# Substitutions in an antibody Fv against an acetyltransferase

The target was an acetyltransferase, or possibly one domain of it. Its site combined an N-terminal strand and loop with a neighbouring helix bearing several charged residues.

Target sequence: MDINIRELHTLEEWTQSFEVMKALRTNLSLESYLSLRQVMTQEGYQLFGLYAEGELVSLAGIRLCTNLYNGRHVFIYDLVTSPHHRSHGYGERLLTSIHEYGREQGAVLVALESGVARKDAHRFYEERMGYTRRSYSFRKEI

Starting Fv: VH: QVQLVQSGAEVKKPGASVKVSCKAFGYTYTFYKIHWVRQAPGQGLEWVGWISMDDGKTNYAQKFQGRVTMTRDTSISTAYMELSRLRSDDTAVYYCARESPVNDPLKIWGQGTMVTVSS VL: DIQMTQSPSSVSASVGDRVTIACRASESVSNYLNWYQQRPGKAPQLLIYAASRLQSGVPSRFSGSGSGTDFTLTINSLQPEDFATYYCQQSNSSSTTFGGGTKLEIK

A model of the two together, with the target as the first chain:
Amino acid sequence: MDINIRELHTLEEWTQSFEVMKALRTNLSLESYLSLRQVMTQEGYQLFGLYAEGELVSLAGIRLCTNLYNGRHVFIYDLVTSPHHRSHGYGERLLTSIHEYGREQGAVLVALESGVARKDAHRFYEERMGYTRRSYSFRKEI
Amino acid sequence: QVQLVQSGAEVKKPGASVKVSCKAFGYTYTFYKIHWVRQAPGQGLEWVGWISMDDGKTNYAQKFQGRVTMTRDTSISTAYMELSRLRSDDTAVYYCARESPVNDPLKIWGQGTMVTVSS
Amino acid sequence: DIQMTQSPSSVSASVGDRVTIACRASESVSNYLNWYQQRPGKAPQLLIYAASRLQSGVPSRFSGSGSGTDFTLTINSLQPEDFATYYCQQSNSSSTTFGGGTKLEIK
């Protein structure tokens, strides 16, 4: 299997990735996706795609961050595999490569948030990928 | 922290074959390719091909089709390149290099193996 | 195969100078363009990837730019250790290719 993991930079690459990202962000419109791209990338967001035999099948949106409690780390904002390609281990393969990429960039850990109802994702992170639960995430509209 | 160590220099006669090894040390994940790149004396870098360590799939530069065979042994984290029907213009340093996990740059390089083909 | 053309083939410069090296691809490689530095007798070392991203540990005087077919490596304020040969490499295709190299020599 020819697997390539590439960062998506261009408007065209992001446009072509929309259908895969929409599987995770189900209320996202293409217009919003592309307009947020400019702000997100300016703030350090990086979008990585896993291509299997040239077809985009999985996405990871991340940021290399530094803060007082995690030090230098990778934060995962988005991780999604196309519904048509699930059960092939692509999410695990992509996340493993992101861990190694982060290590190469000086990160000492990887962090993420997962919605409280997403039980399959929780098992994936904890049982397959070795993550631990550390804290609650709180949000308030202002 | 990942290191690639190659086998020692080889001297061969025209028509012979040579097999160069490339052993990976250090923590690594299993989903990577090992590339082979050669450099004749005083000349530039020339890509020979790659092998995927997870499934053994290969891709060879057209120039080497039919003369090069790449294999691997995952139990010892070692890749091999064999070049047959050697000619004097195959004299070069042969490098192995490991692809970075994203964007496919060649980040980690072996020390090189000098292969000399002379009659 | 995608052809990679580097220019110039060599350049003479002094410590402190600014040097620009060009790389042109025969067809678009998007931003999958990498730069390597090779000192005499040593293996190449990755300098820049994805056209403009500095590899960890590479001094900020190095920068890369471009996309598609035209790419540039720039070295600001040359240091003695920068006198080496520089190669571009496209990694857009599964059959990757290198440019012919640019030798940077002290005047």
């Amino acid at each position: 299997m020819d697997i390539n993991i590439r960062e998506l930079h261009t408007l065209e690459e992001w446009t072509q990735s929309f259908e895969v990202m929409k599987a995770l962000r189900t209320n996202l419109s293409l217009e919003s996706y592309l307009s947020l791209r400019q702000v997100m990338t300016q703030e350090g967001y990086q979008l990585f795609g896993l291509y299997a035999e040239g077809e985009l099948v999985s996405l990871a949106g991340i940021r290399l961050c530094t803060n007082l409690y995690n030090g230098r780390h990778v934060f995962i904002y988005d991780l999604v595999t196309s519904p048509h390609h699930r059960s092939h281990g692509y999410g695990e393969r992509l996340l493993t490569s992101i861990h190694e990429y982060g290590r190469e960039q000086g990160a000492v850990l990887v962090a993420l948030e997962s919605g409280v109802a997403r039980k399959d994702a929780h098992r994936f992170y904890e049982e397959r990928m070795g993550y631990t639960r550390r804290s609650y995430s709180f949000r308030k509209e202002i | 922290q990942v290191q690639l160590v190659q086998s020692g220099a080889e001297v061969k006669k025209p028509g012979a074959s040579v097999k160069v090894s490339c052993k990976a040390f250090g923590y690594t994940y299993t989903f990577y390719k090992i590339h082979w790149v050669r450099q004749a004396p005083g000349q530039g870098l020339e890509w020979v091909g790659w092998i995927s360590m997870d499934d053994g799939k290969t891709n060879y530069a057209q120039k080497f089709q039919g003369r090069v065979t790449m294999t691997r042994d995952t139990s010892i984290s070692t890749a091999y390149m064999e070049l047959s029907r050697l000619r004097s213009d195959d004299t070069a340093v042969y490098y192995c290099a490991r692809e970075s996990p994203v964007n496919d740059p060649l980040k980690i390089w072996g020390q090189g193996t000098m292969v000399t083909v002379s009659s | 195969d995608i052809q990679m053309t580097q220019s110039p083939s060599s350049v003479s410069a002094s410590v402190g100078d600014r040097v620009t090296i060009a790389c042109r691809a025969s067809e678009s490689v998007s931003n999958y363009l990498n730069w390597y530095q090779q000192r005499p007798g040593k293996a190449p070392q990755l300098l820049i990837y994805a056209a403009s991203r500095l590899q960890s540990g590479v001094p900020s005087r190095f920068s890369g730019s471009g996309s598609g077919t035209d790419f540039t490596l720039t070295i600001n304020s040359l240091q003695p250790e920068d006198f080496a040969t520089y190669y571009c490499q496209q990694s857009n295709s599964s059959s990757t290719t290198f440019g012919g190299g640019t030798k940077l020599e002290i005047k």

All structures and binding effects described here were computed, and none was measured. Residues are numbered sequentially along each chain, and those of the antibody are labelled heavy or light. Each variant was compared with the best design so far, called the template.

## 1. Heavy D54E and light N31Y

Heavy D54 formed a salt bridge with target R93, and light N31 lay against target H9. When binding was modelled, the result was a gain, and this variant became the template. Heavy E54 kept the bridge, while light Y31 reached both H9 and T10. Elsewhere, heavy Y29 and N103 gained hydrogen bonds to target S97 and E7, and heavy K33 lost its contacts with the target's N-terminus. The broad ring may have helped, but neither substitution was tested alone.

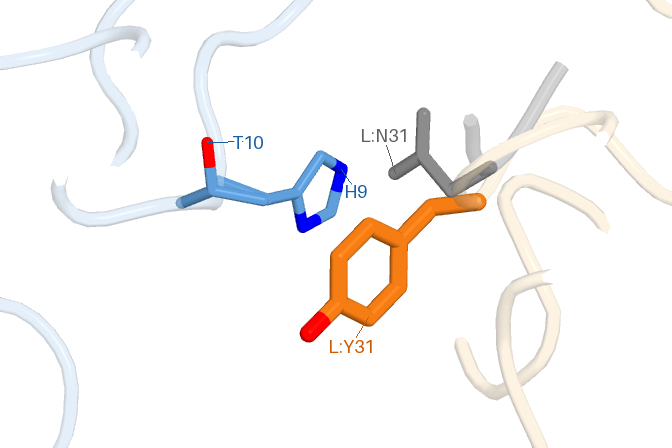
Light N31Y, with the old side chain gray, the new one orange, and target H9 and T10 blue. Here and below, any dashes link polar atoms that lie close in one sampled model; the text counts only contacts that most of the models share.

## 2. Heavy D104Q and light Y31F

Heavy D104 formed a salt bridge with target R6, and light Y31 touched target H9 and T10. The pair appeared inconsequential for predicted binding, so the template stood. Heavy Q104 hydrogen-bonded to target R6 and the I5 backbone, while light F31 preserved the ring contacts. Unless the effects cancelled, neither the charge nor the hydroxyl seemed essential.

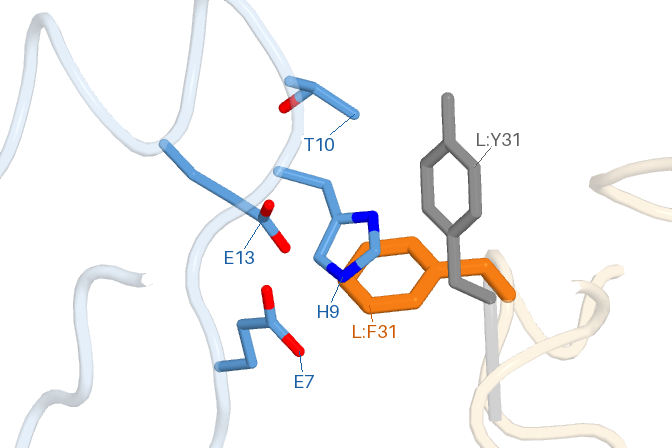
Light Y31F beside target E7, H9, T10 and E13.

## 3. Heavy V102F

Heavy V102, in CDR-H3, nestled against target I5, F48 and Y101. Set against the template, the variant was predicted to bind far more weakly and was dropped. It could not be placed reliably on the target. Phenylalanine was probably too bulky for this hydrophobic patch.

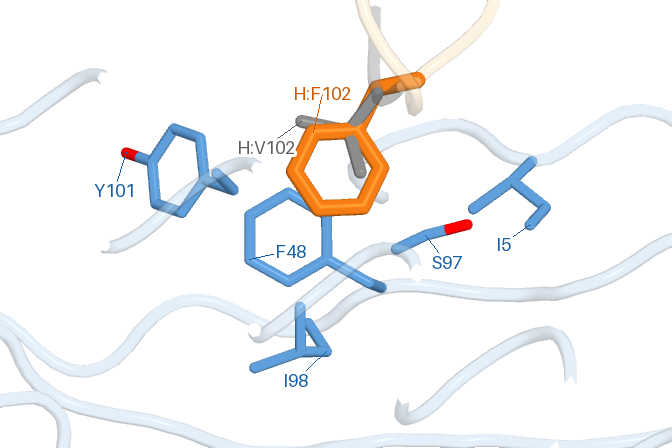
Heavy V102F with target I5, F48 and Y101.

## 4. Heavy P101K and light Q55K

Heavy P101 rested on target helix residues S97, E100 and Y101, while light Q55 hydrogen-bonded to target Q105 and the E104 backbone. What the pair did was reduce predicted binding sharply, and the template remained. No dependable binding geometry emerged. Losing proline's compact ring or glutamine's hydrogen bonds could each have been responsible.

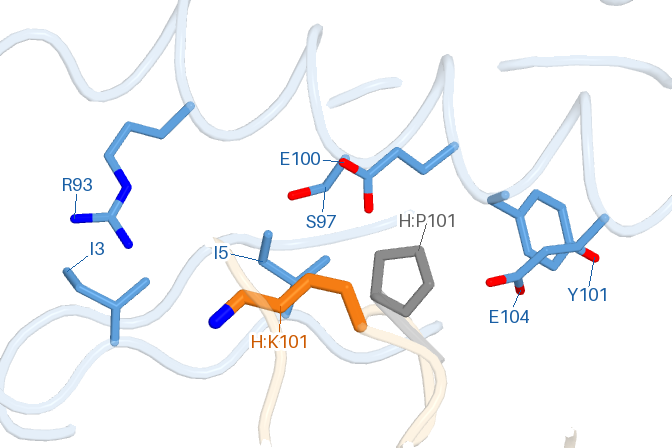
Heavy P101K near target S97, E100 and Y101.

## 5. Heavy R98P and light R53Y

Heavy R98 formed salt bridges with target E100 and E104, while light R53 paired with target E7 and touched Q46. The computed result was a large loss relative to the template, and neither substitution was kept. The new contacts were uncertain. Removing both positive charges plausibly left the glutamates short of partners, and proline may also have distorted the base of CDR-H3.

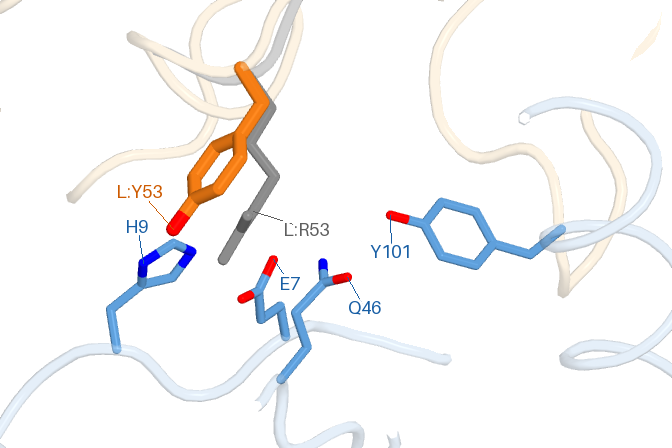
Light R53Y, laid onto the template's pose, near target E7 and Q46.

## 6. Heavy D104G

Heavy D104 still held its salt bridge with target R6. Glycine appeared beneficial to predicted binding and entered the template. Heavy G104 made no persistent target contact, and heavy N103 no longer rested against target E7, so the contacts did not explain the gain. Glycine may have relaxed the loop in a way that aspartate and glutamine could not.

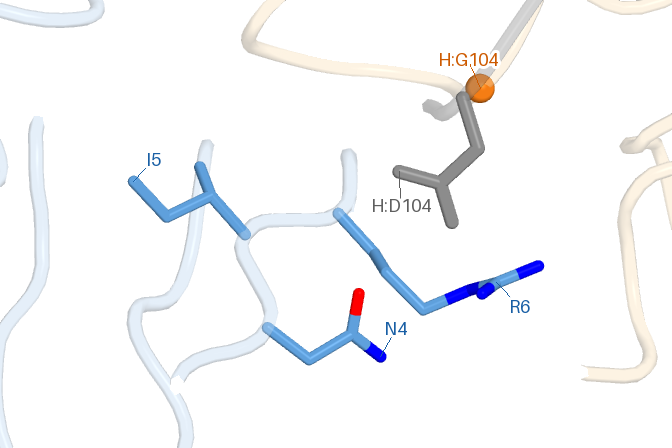
Heavy D104G beside target N4, I5 and R6.

## 7. Heavy P101E and light N92Q

Heavy P101 sat against target S97, E100 and Y101, and the backbone of light N92 hydrogen-bonded to target R6. Compared with the template, the variant was expected to bind far more weakly and was set aside. Light Q92 kept the backbone bond. Heavy E101 touched target I5, formed a salt bridge with R93 and hydrogen-bonded to S97, while heavy F31 lost target T96. The new polar contacts probably could not replace proline's fit, although its removal was not tested alone.

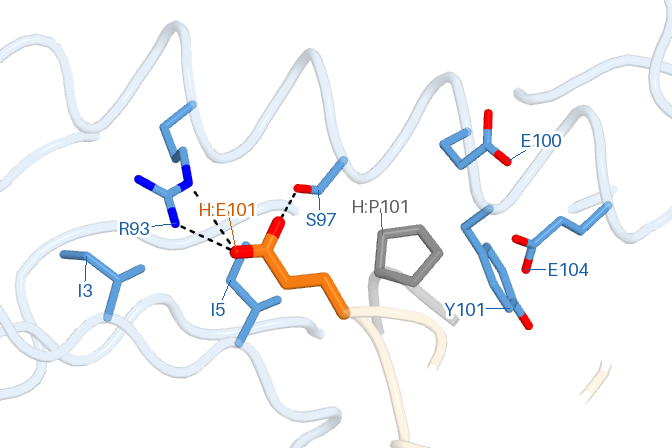
Heavy P101E among target I5, R93, S97 and Y101.

## 8. Heavy F31D and light Y32Q

Heavy F31 covered target R93 and T96. Light Y32 lay against target R6 and H9 and hydrogen-bonded to the E7 backbone. In essence, the pair reduced predicted binding and was not retained. Heavy D31 gained a salt bridge with R93 but lost T96, light Q32 only grazed H9, and several other contacts disappeared. The new bridge apparently did not compensate for the missing aromatic surfaces.

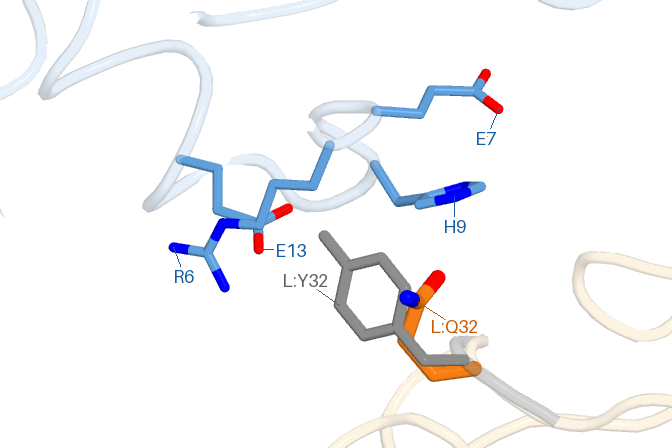
Light Y32Q with target R6, E7, H9 and E13.

## 9. Heavy R98Q

Heavy R98 bridged target E100 and E104. Modelling of this variant showed a loss of binding, leaving the template unchanged. Heavy Q98 had no lasting target contact, and heavy Y27 and Y29 lost contacts with the helix. This single substitution suggested that the acidic pair favored a long, positive partner.

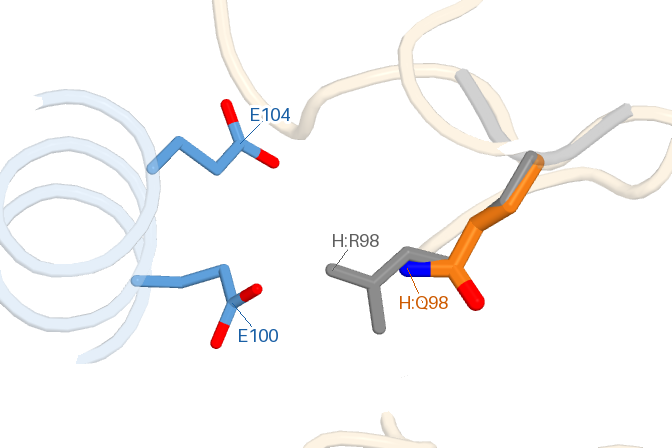
Heavy R98Q with target E100 and E104.

## 10. Heavy K107P

Heavy K107, near the end of CDR-H3, leaned on target E104 without a salt bridge in this template. Proline appeared to benefit computed binding, and the variant became the template. Heavy P107 touched the same residue, so the contacts offered no explanation. Proline may have stiffened the loop in its bound shape.

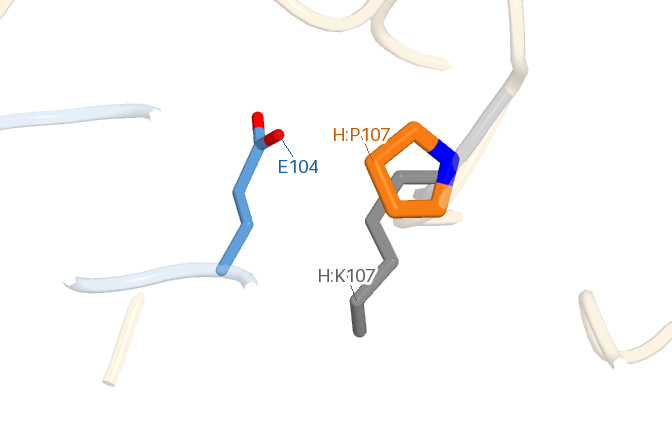
Heavy K107P beside target E104.

## 11. Heavy N103W

Heavy N103 shared a backbone-to-backbone hydrogen bond with target I5. Variant and template were predicted to bind about equally, so asparagine stayed. Heavy W103 kept that bond and spread over target N4 and R6, and heavy P101 reached target E104. However, light Y32 lost its hold on target E7 and H9, perhaps offsetting these gains.

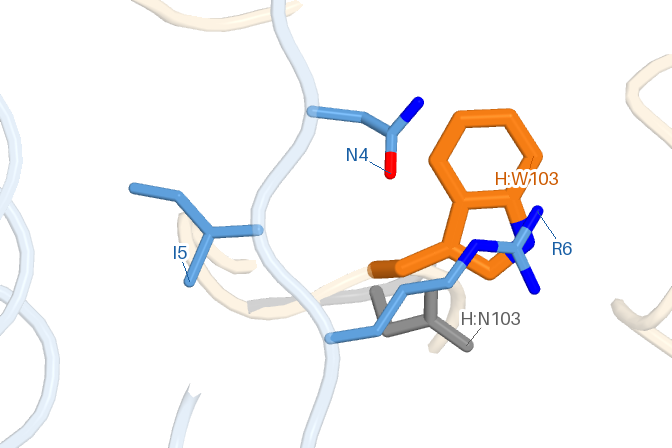
Heavy N103W along target N4, I5 and R6.

## 12. Heavy N103L

Leucine next replaced heavy N103, the backbone partner of target I5. What this did was lower predicted binding, and the template stood. Heavy L103 retained the bond and touched target R6, leaving the loss unexplained by contacts. Size alone was an unlikely cause, since tryptophan had been tolerated.

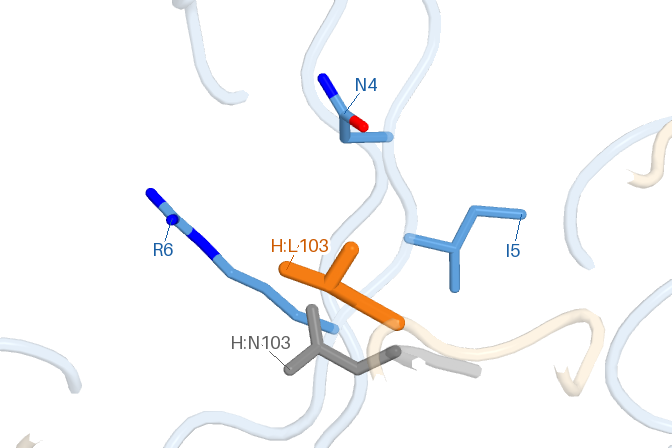
Heavy N103L along target N4, I5 and R6.

## 13. Light Y31L and light Y32T

Both tyrosines touched target H9, and light Y32 also engaged target R6 and the E7 backbone. When binding was computed, the result was a loss, so both were kept. Light L31 still reached H9, but light T32 made no stable contact. Heavy P101 and N103 gained packing against target E104 and I5. As in variant 8, removal of the light Y32 ring was a likely contributor, though never isolated.

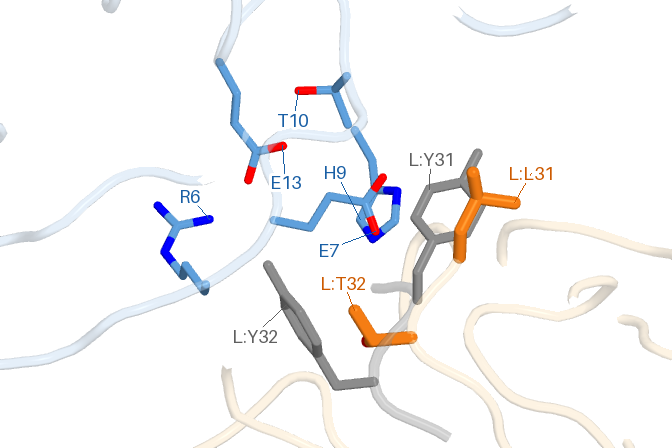
Light Y31L and Y32T near target R6, E7, H9 and T10.

## 14. Heavy V102I

Heavy V102 occupied the patch formed by target I5, F48 and Y101. Isoleucine appeared to make little difference to predicted binding and was not adopted. It touched the same residues, while light Y32 lost target H9. The patch seemed to accommodate an extra carbon without rewarding it.

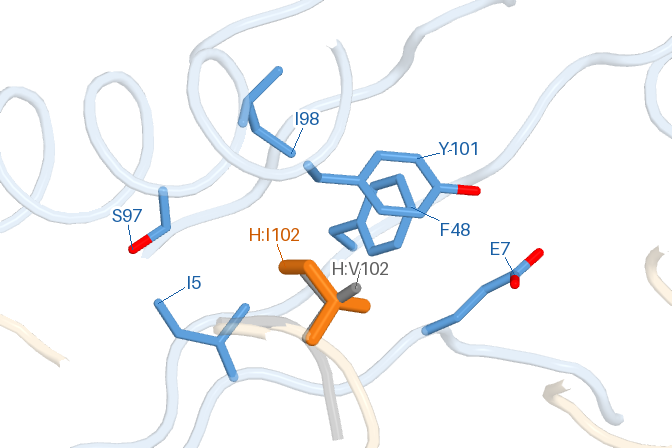
Heavy V102I with target I5, F48 and Y101.

## 15. Heavy V102P and light R53N

Heavy V102 contacted target I5, F48 and Y101, and light R53 engaged target E7 and Q46. Against the template, the variant was predicted to bind far more weakly and was discarded. No trustworthy arrangement of the complex was found. Proline may have bent CDR-H3, or asparagine may have failed to replace the salt bridge to E7.

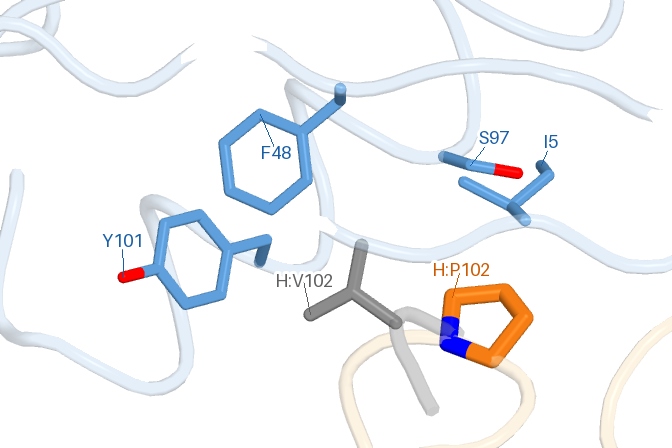
Heavy V102P, laid onto the template's pose, with target I5, F48 and Y101.

## The resulting design and the target's preferences

Variant 10 was the best overall, carrying heavy D54E, D104G and K107P with light N31Y. Its predicted binding was far better than that of the starting Fv, and its interface was modelled with moderate confidence.

Final Fv: VH: QVQLVQSGAEVKKPGASVKVSCKAFGYTYTFYKIHWVRQAPGQGLEWVGWISMEDGKTNYAQKFQGRVTMTRDTSISTAYMELSRLRSDDTAVYYCARESPVNGPLPIWGQGTMVTVSS VL: DIQMTQSPSSVSASVGDRVTIACRASESVSYYLNWYQQRPGKAPQLLIYAASRLQSGVPSRFSGSGSGTDFTLTINSLQPEDFATYYCQQSNSSSTTFGGGTKLEIK

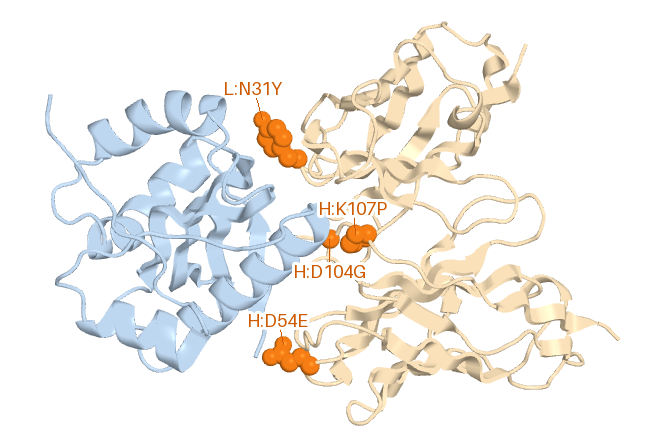
The final complex, with the target pale blue, the Fv pale orange and side chains that differ from the start as orange spheres.

The predictions favored a compact, nonpolar centre: proline at heavy 101 against the helix, and valine or isoleucine at heavy 102 against target I5, F48 and Y101. Heavy 103 held the target strand through its backbone, with asparagine or tryptophan preferred to leucine. Glycine at heavy 104 and proline at heavy 107 each helped, possibly through loop shape.

Around this centre, the predictions favored arginine at heavy 98 for target E100 and E104. Paired substitutions gave less direct support for aromatic rings at light 31 and 32 near target H9, phenylalanine at heavy 31 and an acidic heavy 54 near target R93, and arginine at light 53 for target E7. The changes to avoid were a large ring at heavy 102, a neutral replacement at heavy 98 and, probably, a charge at heavy 101 or loss of the ring at light 32.